Engineer: The target is ribosomal protein L18 from Cyperoideae, possibly a single domain of it: MDRFSRHLLRLVISCRKLSAEVSVPQTEAIVAMATSSEPEFALPQRALLARNPSKKILWNPETAARVGEILAQRLLAIGVDEVSVDHGEELARPPHWRRSVSPFFESVQRSGVRIEGAEKLRWP

Our starting minibinder has 75 residues: PSFEELAAQVEEIVKPRSPNQKNVLQLFVDYYEYADEPDEDYEDAGLSPEERSRRRKARAYRNLMNFKEYLLENQ

Predicted complex (target, then binder):
């Protein structure tokens, strides 16, 4: 069976963290990562919690866009300029999550990394 | 090899390569070193703190080994 893509991008989404992993599916090797828990985001997250200690969601669409930008830079640095996604998994997400991560996918593409079948991920 | 020995091996491999490969190494090292942190991870749900830490360290080790093999195959 022929390979679909050499690199698979997967988002792991929770209220507290948005993480992106790029792997080689055959070996499951993770070769690039970006996450909203990295130090760049730590100070804004502490400020959010100080202002509202009961806040559950620690990232927003702006954070998602920045995570996508960081991931793309890391991918290009290792010579990866195209990734695939599991479109079924992404389209099955609740609508509010889909809206919140749309800027992530836009930033990845804007930064120069193609996403296989990106038109299928379009959110109005 | 120990996690520290594996990390040292990978560091030598990434030295002549892009700075962002060193970043991937550092993220695995951080995940291993802070495996006891209480933050939630969907893969850790329902585990005792001890089991969570053990699984995080094992996962970091596996990911680092896979990364090493990737680097050696992709010159």
């Amino acid at each position: 069976m022929d390979r679909f893509s050499r690199h698979l991008l997967r988002l792991v989404i929770s209220c507290r963290k948005l993480s992106a992993e790029v792997s080689v599916p055959q070996t499951e090797a993770i070769v690039a990562m970006a996450t909203s828990s990295e130090p760049e985001f730590a100070l804004p997250q502490r400020a959010l919690l100080a202002r509202n200690p009961s806040k559950k969601i620690l990232w927003n669409p702006e954070t998602a866009a920045r995570v996508g930008e960081i991931l793309a830079q890391r991918l290009l640095a290792i010579g990866v300029d195209e990734v695939s996604v599991d479109h079924g998994e992404e389209l099955a997400r609740p609508p509010h999550w889909r809206r919140s991560v749309s800027p992530f996918f836009e930033s990845v593409q804007r930064s120069g990394v193609r996403i296989e079948g990106a038109e299928k991920l379009r959110w109005p | 090899p120990s996690f520290e020995e594996l990390a040292a091996q990978v560091e030598e491999i990434v030295k002549p390569r892009s700075p962002n490969q060193k970043n991937v190494l550092q993220l695995f090292v951080d995940y291993y070193e802070y495996a006891d942190e209480p933050d939630e991870d969907y893969e850790d749900a329902g585990l005792s703190p001890e089991e969570r830490s053990r699984r995080r360290k094992a996962r970091a080790y596996r990911n680092l080994m896979n990364f090493k093999e990737y680097l050696l195959e992709n010159q």

What is the site like?

Analyst: It combines strands with neighbouring loops and helices. Target Ile30, Val31 and Met33 form a hydrophobic patch under the binder's second and third helices, with charged residues nearby. All structures and binding effects here are computed, not measured.

Engineer: Does Y34E+D41S favour or disfavour binding?

Analyst: It is predicted to favour binding, and becomes the working design. Neither original residue has a steady contact. Now Glu34, in helix 2, forms a salt bridge with target Lys17, and Ser41, in the following loop, grazes target Ile13 and Ser14. Binder Asp39 also gains hydrogen bonds to target Ser14 and the Arg16 backbone. Either mutation could be responsible.

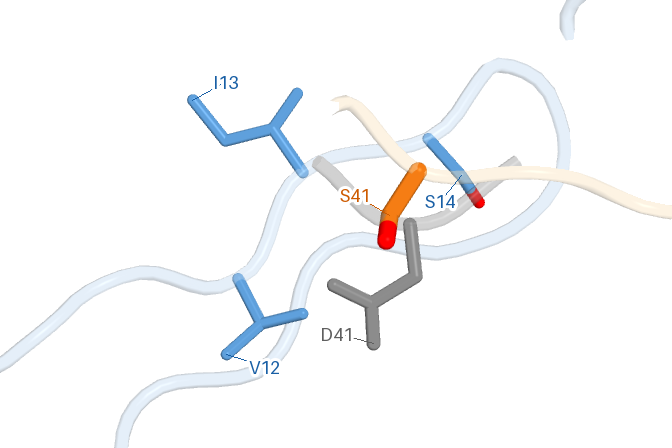
D41S beside target Val12, Ile13 and Ser14, with the old side chain gray, the new one orange and target residues blue. Throughout, dashed lines are the polar contacts of just the one model drawn; the discussion ignores those that don't recur across predictions.

Engineer: Does E40R+Y70F lose or gain affinity relative to the working design?

Analyst: It loses heavily in predicted affinity. Beforehand, loop Glu40 brushes target Ser14 and Cys15, and Tyr70, in helix 3, rests on target Ala29 and Val31. The mutant cannot be placed reliably, so contacts cannot tell us whether the charge reversal or the missing hydroxyl matters.

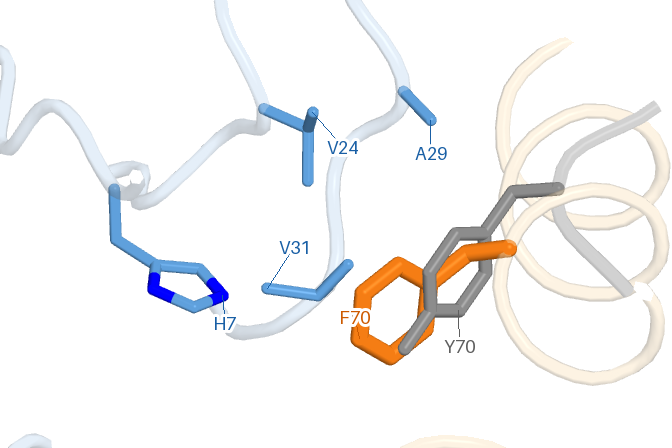
Y70F with target His7, Val24, Ala29 and Val31.

Engineer: Which binds more tightly, Y31Q or the working design?

Analyst: Y31Q, by prediction, so it carries forward. In helix 2, Tyr31 only skims target Lys17, whereas Gln31 hydrogen-bonds to target Glu21. A flexible amide seems to suit this polar spot better than a ring.

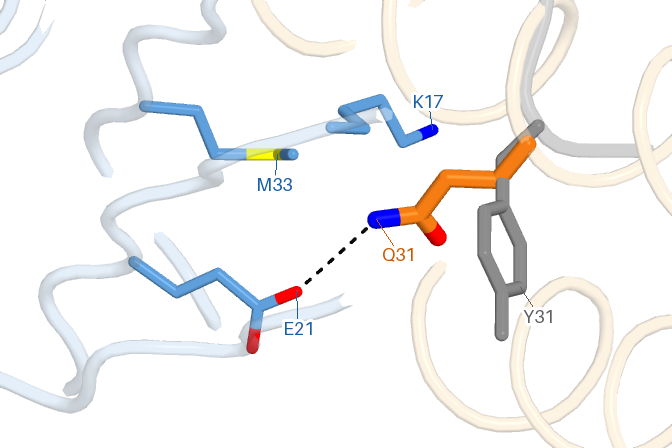
Y31Q with target Lys17, Glu21 and Met33.

Engineer: Would E40L+S41W hurt binding?

Analyst: Yes, it's predicted to hurt badly. Glu40's backbone hydrogen bond with target Cys15 disappears, and Leu40 finds no lasting partner. Trp41 covers target Cys15 as well as the Ser14 that serine contacts, but binder Asp39 loses its bond to the target Arg16 backbone. The hydrophobic pair may pull the loop out of alignment.

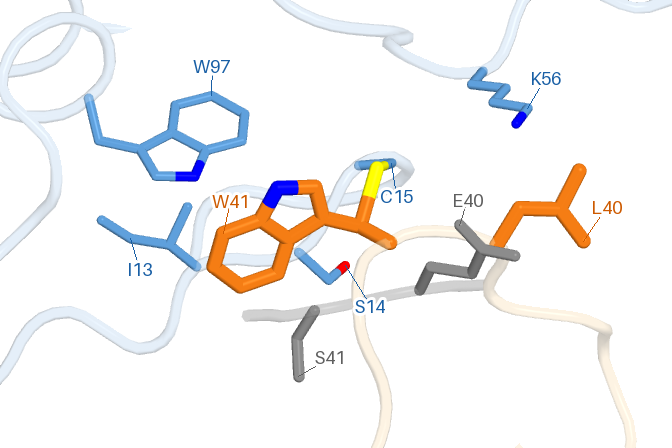
E40L+S41W with target Ile13, Ser14, Cys15, Lys56 and Trp97.

Engineer: Is it true that F67H leaves binding unaffected?

Analyst: No, predicted binding drops. Phe67, in helix 3, lightly touches target Ala29 and Ile30, while His67 hydrogen-bonds to that isoleucine's backbone. Perhaps the bond does not repay the cost of partly burying a polar ring.

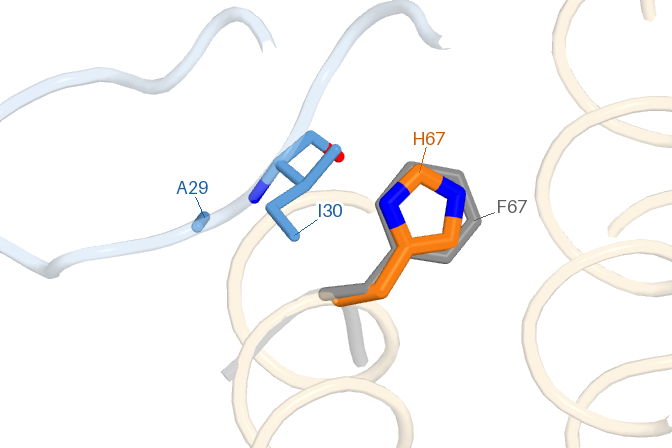
F67H with target Ala29 and Ile30.

Engineer: Should I expect Y42W+N63L to boost binding?

Analyst: No, expect a steep decline. Loop Tyr42 lies against target Pro94 and Trp97, and Asn63, in helix 3, against target Ile30. The mutant's modelled placement is uncertain, leaving the cause open.

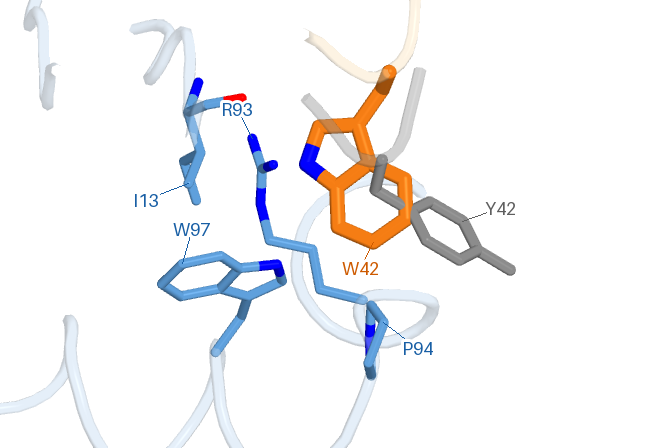
Y42W with target Ile13, Arg93, Pro94 and Trp97.

Engineer: Does V24I+N66L favour or disfavour binding?

Analyst: It is predicted to favour binding, and both mutations join the working design. In helix 2, binder Val24's glancing contacts give way to Ile24 packing against target Val31. In helix 3, Leu66 keeps asparagine's contact with target Ala29 and adds target Glu28, which also gains a salt bridge with binder Arg62. Fuller packing may help, though neither mutation is isolated.

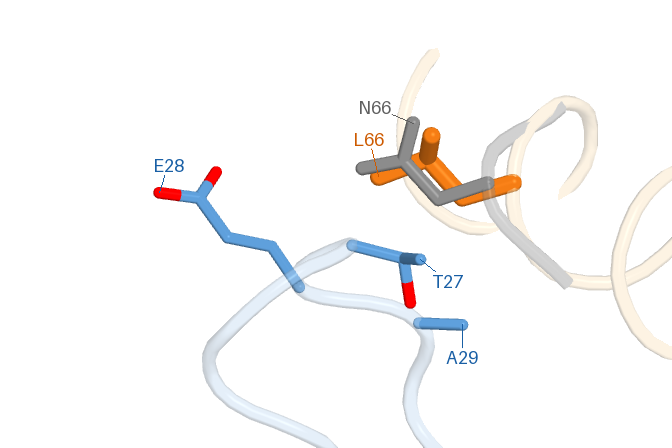
N66L with target Thr27, Glu28 and Ala29.

Engineer: Does N23Q+N63K lose or gain affinity?

Analyst: It loses predicted affinity. In helix 2, Gln23 hydrogen-bonds to target Glu38 and Arg74, which Asn23 hardly reaches. Lys63 keeps the contact with target Ile30 and adds a salt bridge to target Glu21. However, binder Glu40 loses its backbone bond to target Cys15 and its salt bridge to target Lys56, which may outweigh the additions.

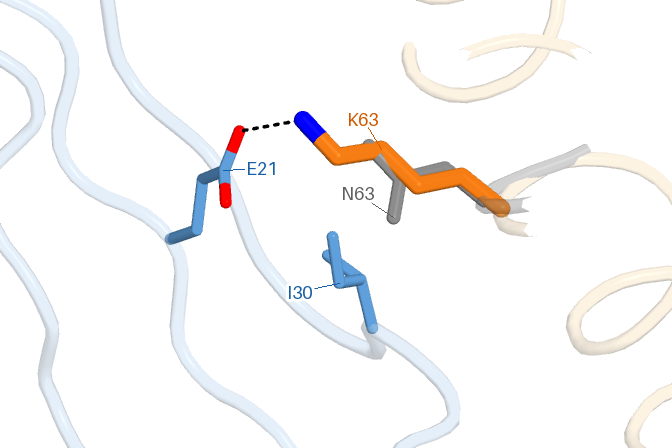
N63K with target Glu21 and Ile30.

Engineer: Which binds more tightly, F28L+E73Q or the working design?

Analyst: The mutant, by prediction, and it becomes the working design. In helix 2, Phe28 contacts target Ile30 and Met33, while Leu28 keeps only Met33. Position 73, in helix 3, has no steady contact either way. Leucine may fit more easily, but the contacts do not explain the gain.

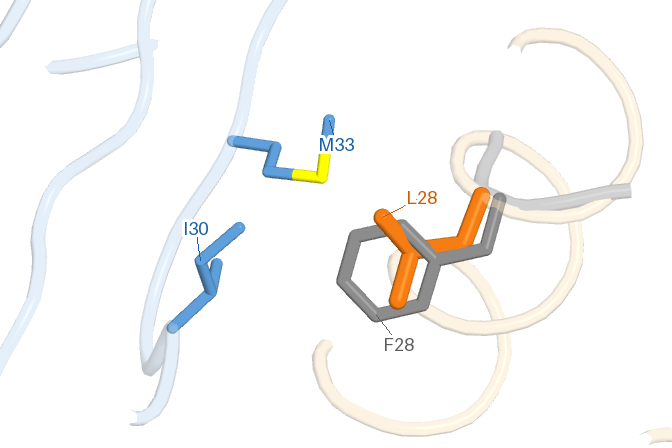
F28L with target Ile30 and Met33.

Engineer: Would L66K hurt binding?

Analyst: No, the prediction shows no real effect, so Leu66 stays. Its packing against target Glu28 and Ala29 loosens to lysine's light touch on those and Thr27, suggesting that close packing here is dispensable.

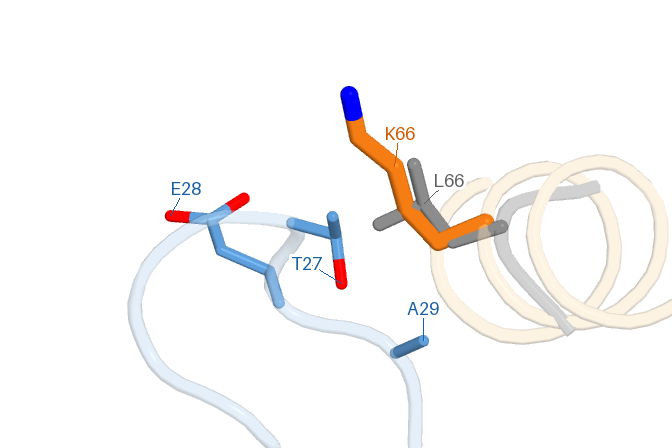
L66K with target Thr27, Glu28 and Ala29.

Engineer: Is it true that N23Y+L27T leaves binding unaffected?

Analyst: Yes, predicted binding is essentially unchanged, and the pair is not kept. Unlike the loosely engaged Asn23, Tyr23 packs against target Met33, Glu38 and Arg74, and hydrogen-bonds to Thr35 and Glu38. One turn along, binder Thr27 keeps leucine's contact with target Met33 but gives up Thr35 and Glu38. The effects may cancel.

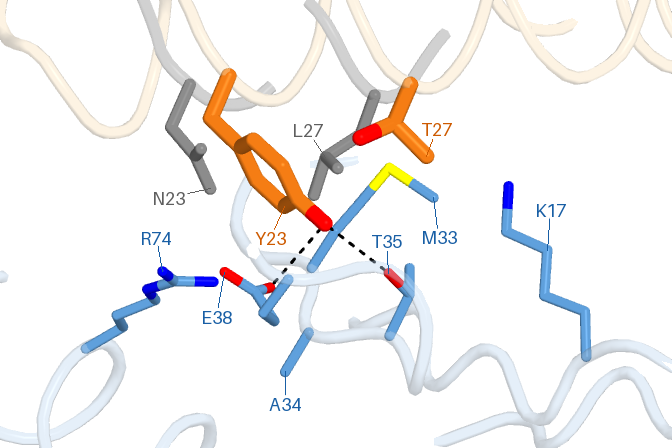
N23Y+L27T with target Met33, Thr35, Glu38 and Arg74.

Engineer: Should I expect N20L+Y70W to boost binding?

Analyst: No, expect no change, so the working design stands. In helix 2, Asn20's hydrogen bond to the target Val31 backbone is traded for Leu20 packing against target Arg74. Trp70 covers target Ala29 and Val31, as tyrosine does.

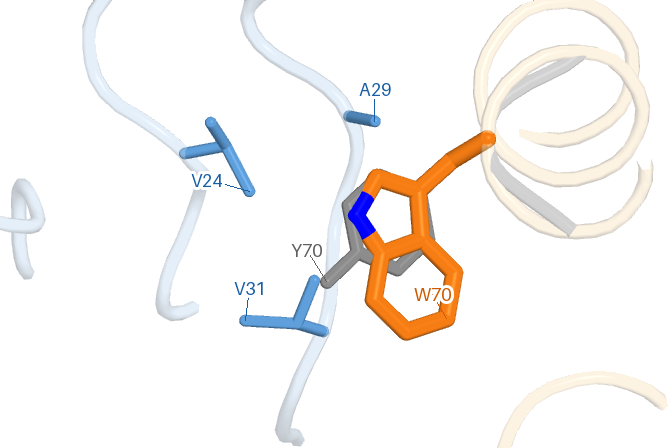
Y70W with target Val24, Ala29 and Val31.

Engineer: Does E34W+E40Y favour or disfavour binding?

Analyst: It is predicted to do neither, and is set aside. The salt bridges to target Lys17 and Lys56 go, but Trp34 lies against target Arg16 and Lys17, and Tyr40 against target Cys15, keeping the backbone bond. Packing plausibly compensates for lost charge pairing.

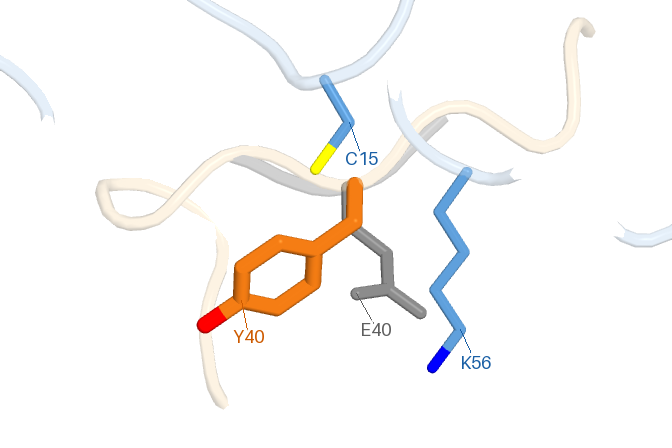
E40Y with target Cys15 and Lys56.

Engineer: Does N20D+D39Y lose or gain affinity?

Analyst: It loses computed affinity. Asp20 swaps the bond to the target Val31 backbone for a salt bridge with target Arg74. Tyr39 rests on target Cys15 and Arg16 but lacks aspartate's hydrogen bonds to their backbones and to Ser14. Binder Glu40 also releases target Cys15 and Lys56. The broken loop network is a likely cause.

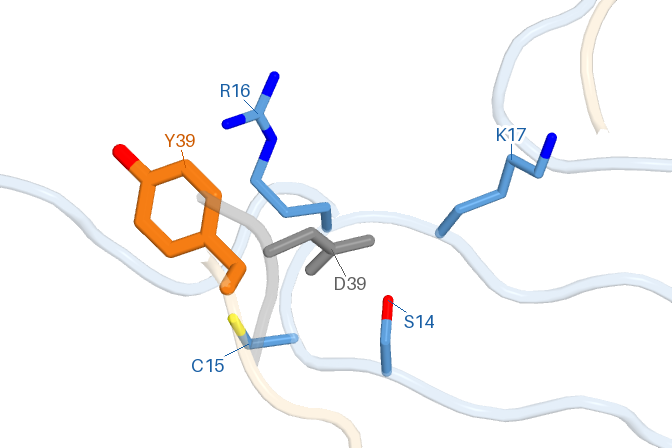
D39Y with target Ser14, Cys15, Arg16 and Lys17.

Engineer: Which binds more tightly, L28F+P38D or the working design?

Analyst: The working design, by a wide predicted margin. Phe28 regains target Ile30, and loop position 38 only grazes target Arg16 either way. Binder Gln31 loses its bond to target Glu21, and binder Glu40 its packing against target Lys56. Proline may stiffen the loop usefully, though the bulkier Phe28 could also contribute.

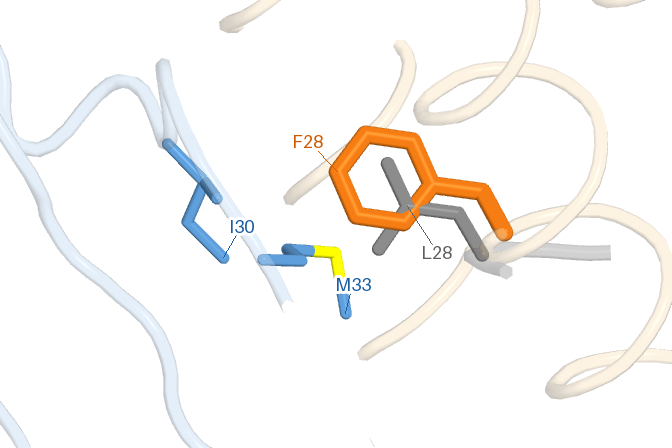
L28F with target Ile30 and Met33.

Engineer: Would L27F+Y42F hurt binding?

Analyst: No real effect is predicted, and neither mutation is kept. Phe27 meets target Met33, Thr35 and Glu38 as leucine does. Phe42 retains target Pro94 but loses Trp97 and Arg93, including tyrosine's hydrogen bond to the arginine. The hydroxyl appears dispensable in this pairing.

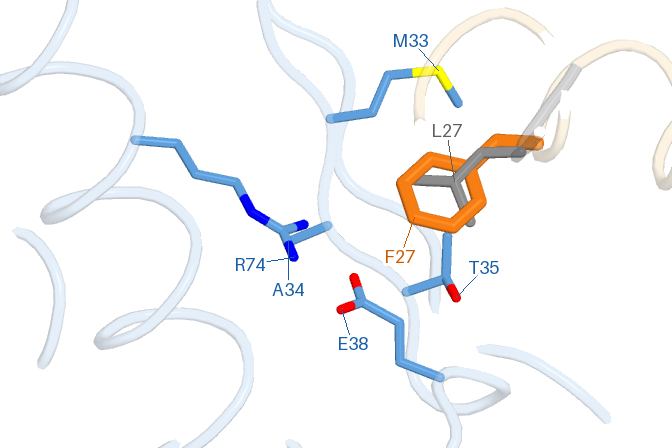
L27F with target Met33, Thr35, Glu38 and Arg74.

Engineer: Is it true that I24A+Y42L leaves binding unaffected?

Analyst: No, predicted binding falls sharply. Ile24 packs against target Ile30, Val31 and Met33, whereas Ala24 scarcely reaches Val31. Leu42 keeps target Trp97 but loses Arg93 and Pro94. Binder Asp39 also loses its bonds to the target backbone, and binder Glu40 its packing against target Lys56. Shrinking both side chains probably leaves the interface underfilled.

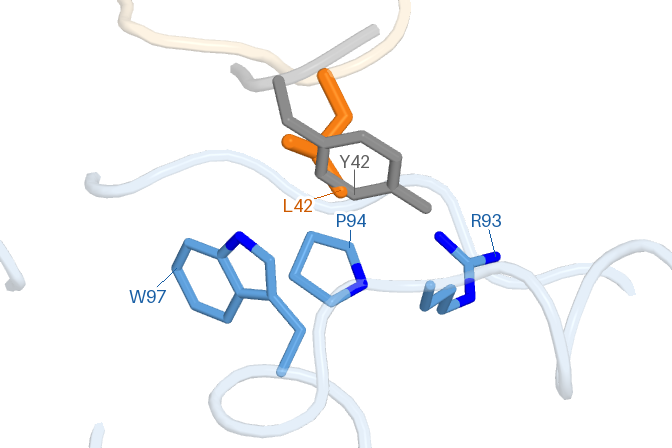
Y42L with target Arg93, Pro94 and Trp97.

Engineer: Which design ranks best overall?

Analyst: The one carrying V24I+F28L+Y31Q+Y34E+D41S+N66L+E73Q. Its modelled interface is confident, and it is predicted to bind far better than the start: PSFEELAAQVEEIVKPRSPNQKNILQLLVDQYEEADEPDESYEDAGLSPEERSRRRKARAYRNLMLFKEYLLQNQ

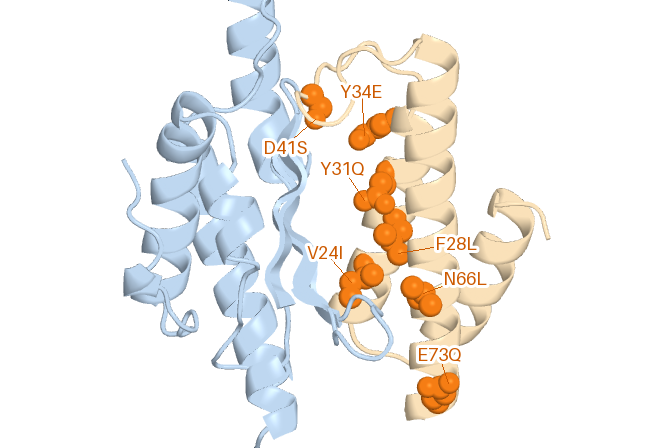
The final complex, with the target pale blue, the binder pale orange and side chains that differ from the start as orange spheres.

Engineer: What does this target want from a binder?

Analyst: The predictions favour hydrophobic cover over target Ala29 to Met33: binder Ile24 and Leu28, leucine or phenylalanine at 27, and tyrosine or tryptophan at 70. Around that patch they favour polar partners, most clearly Gln31 for target Glu21, along with Glu34 for target Lys17 and Arg62 for target Glu28.

In the binder loop, they favour Pro38, a hydrogen-bonding Asp39, a backbone bond from position 40 to target Cys15, a small Ser41, and tyrosine or phenylalanine at 42 against target Pro94. Most of these preferences are inferred from paired mutations. The predictions argue against histidine at 67, shrinking 24 and 42 together, and adding contacts at the expense of the loop's hydrogen bonds.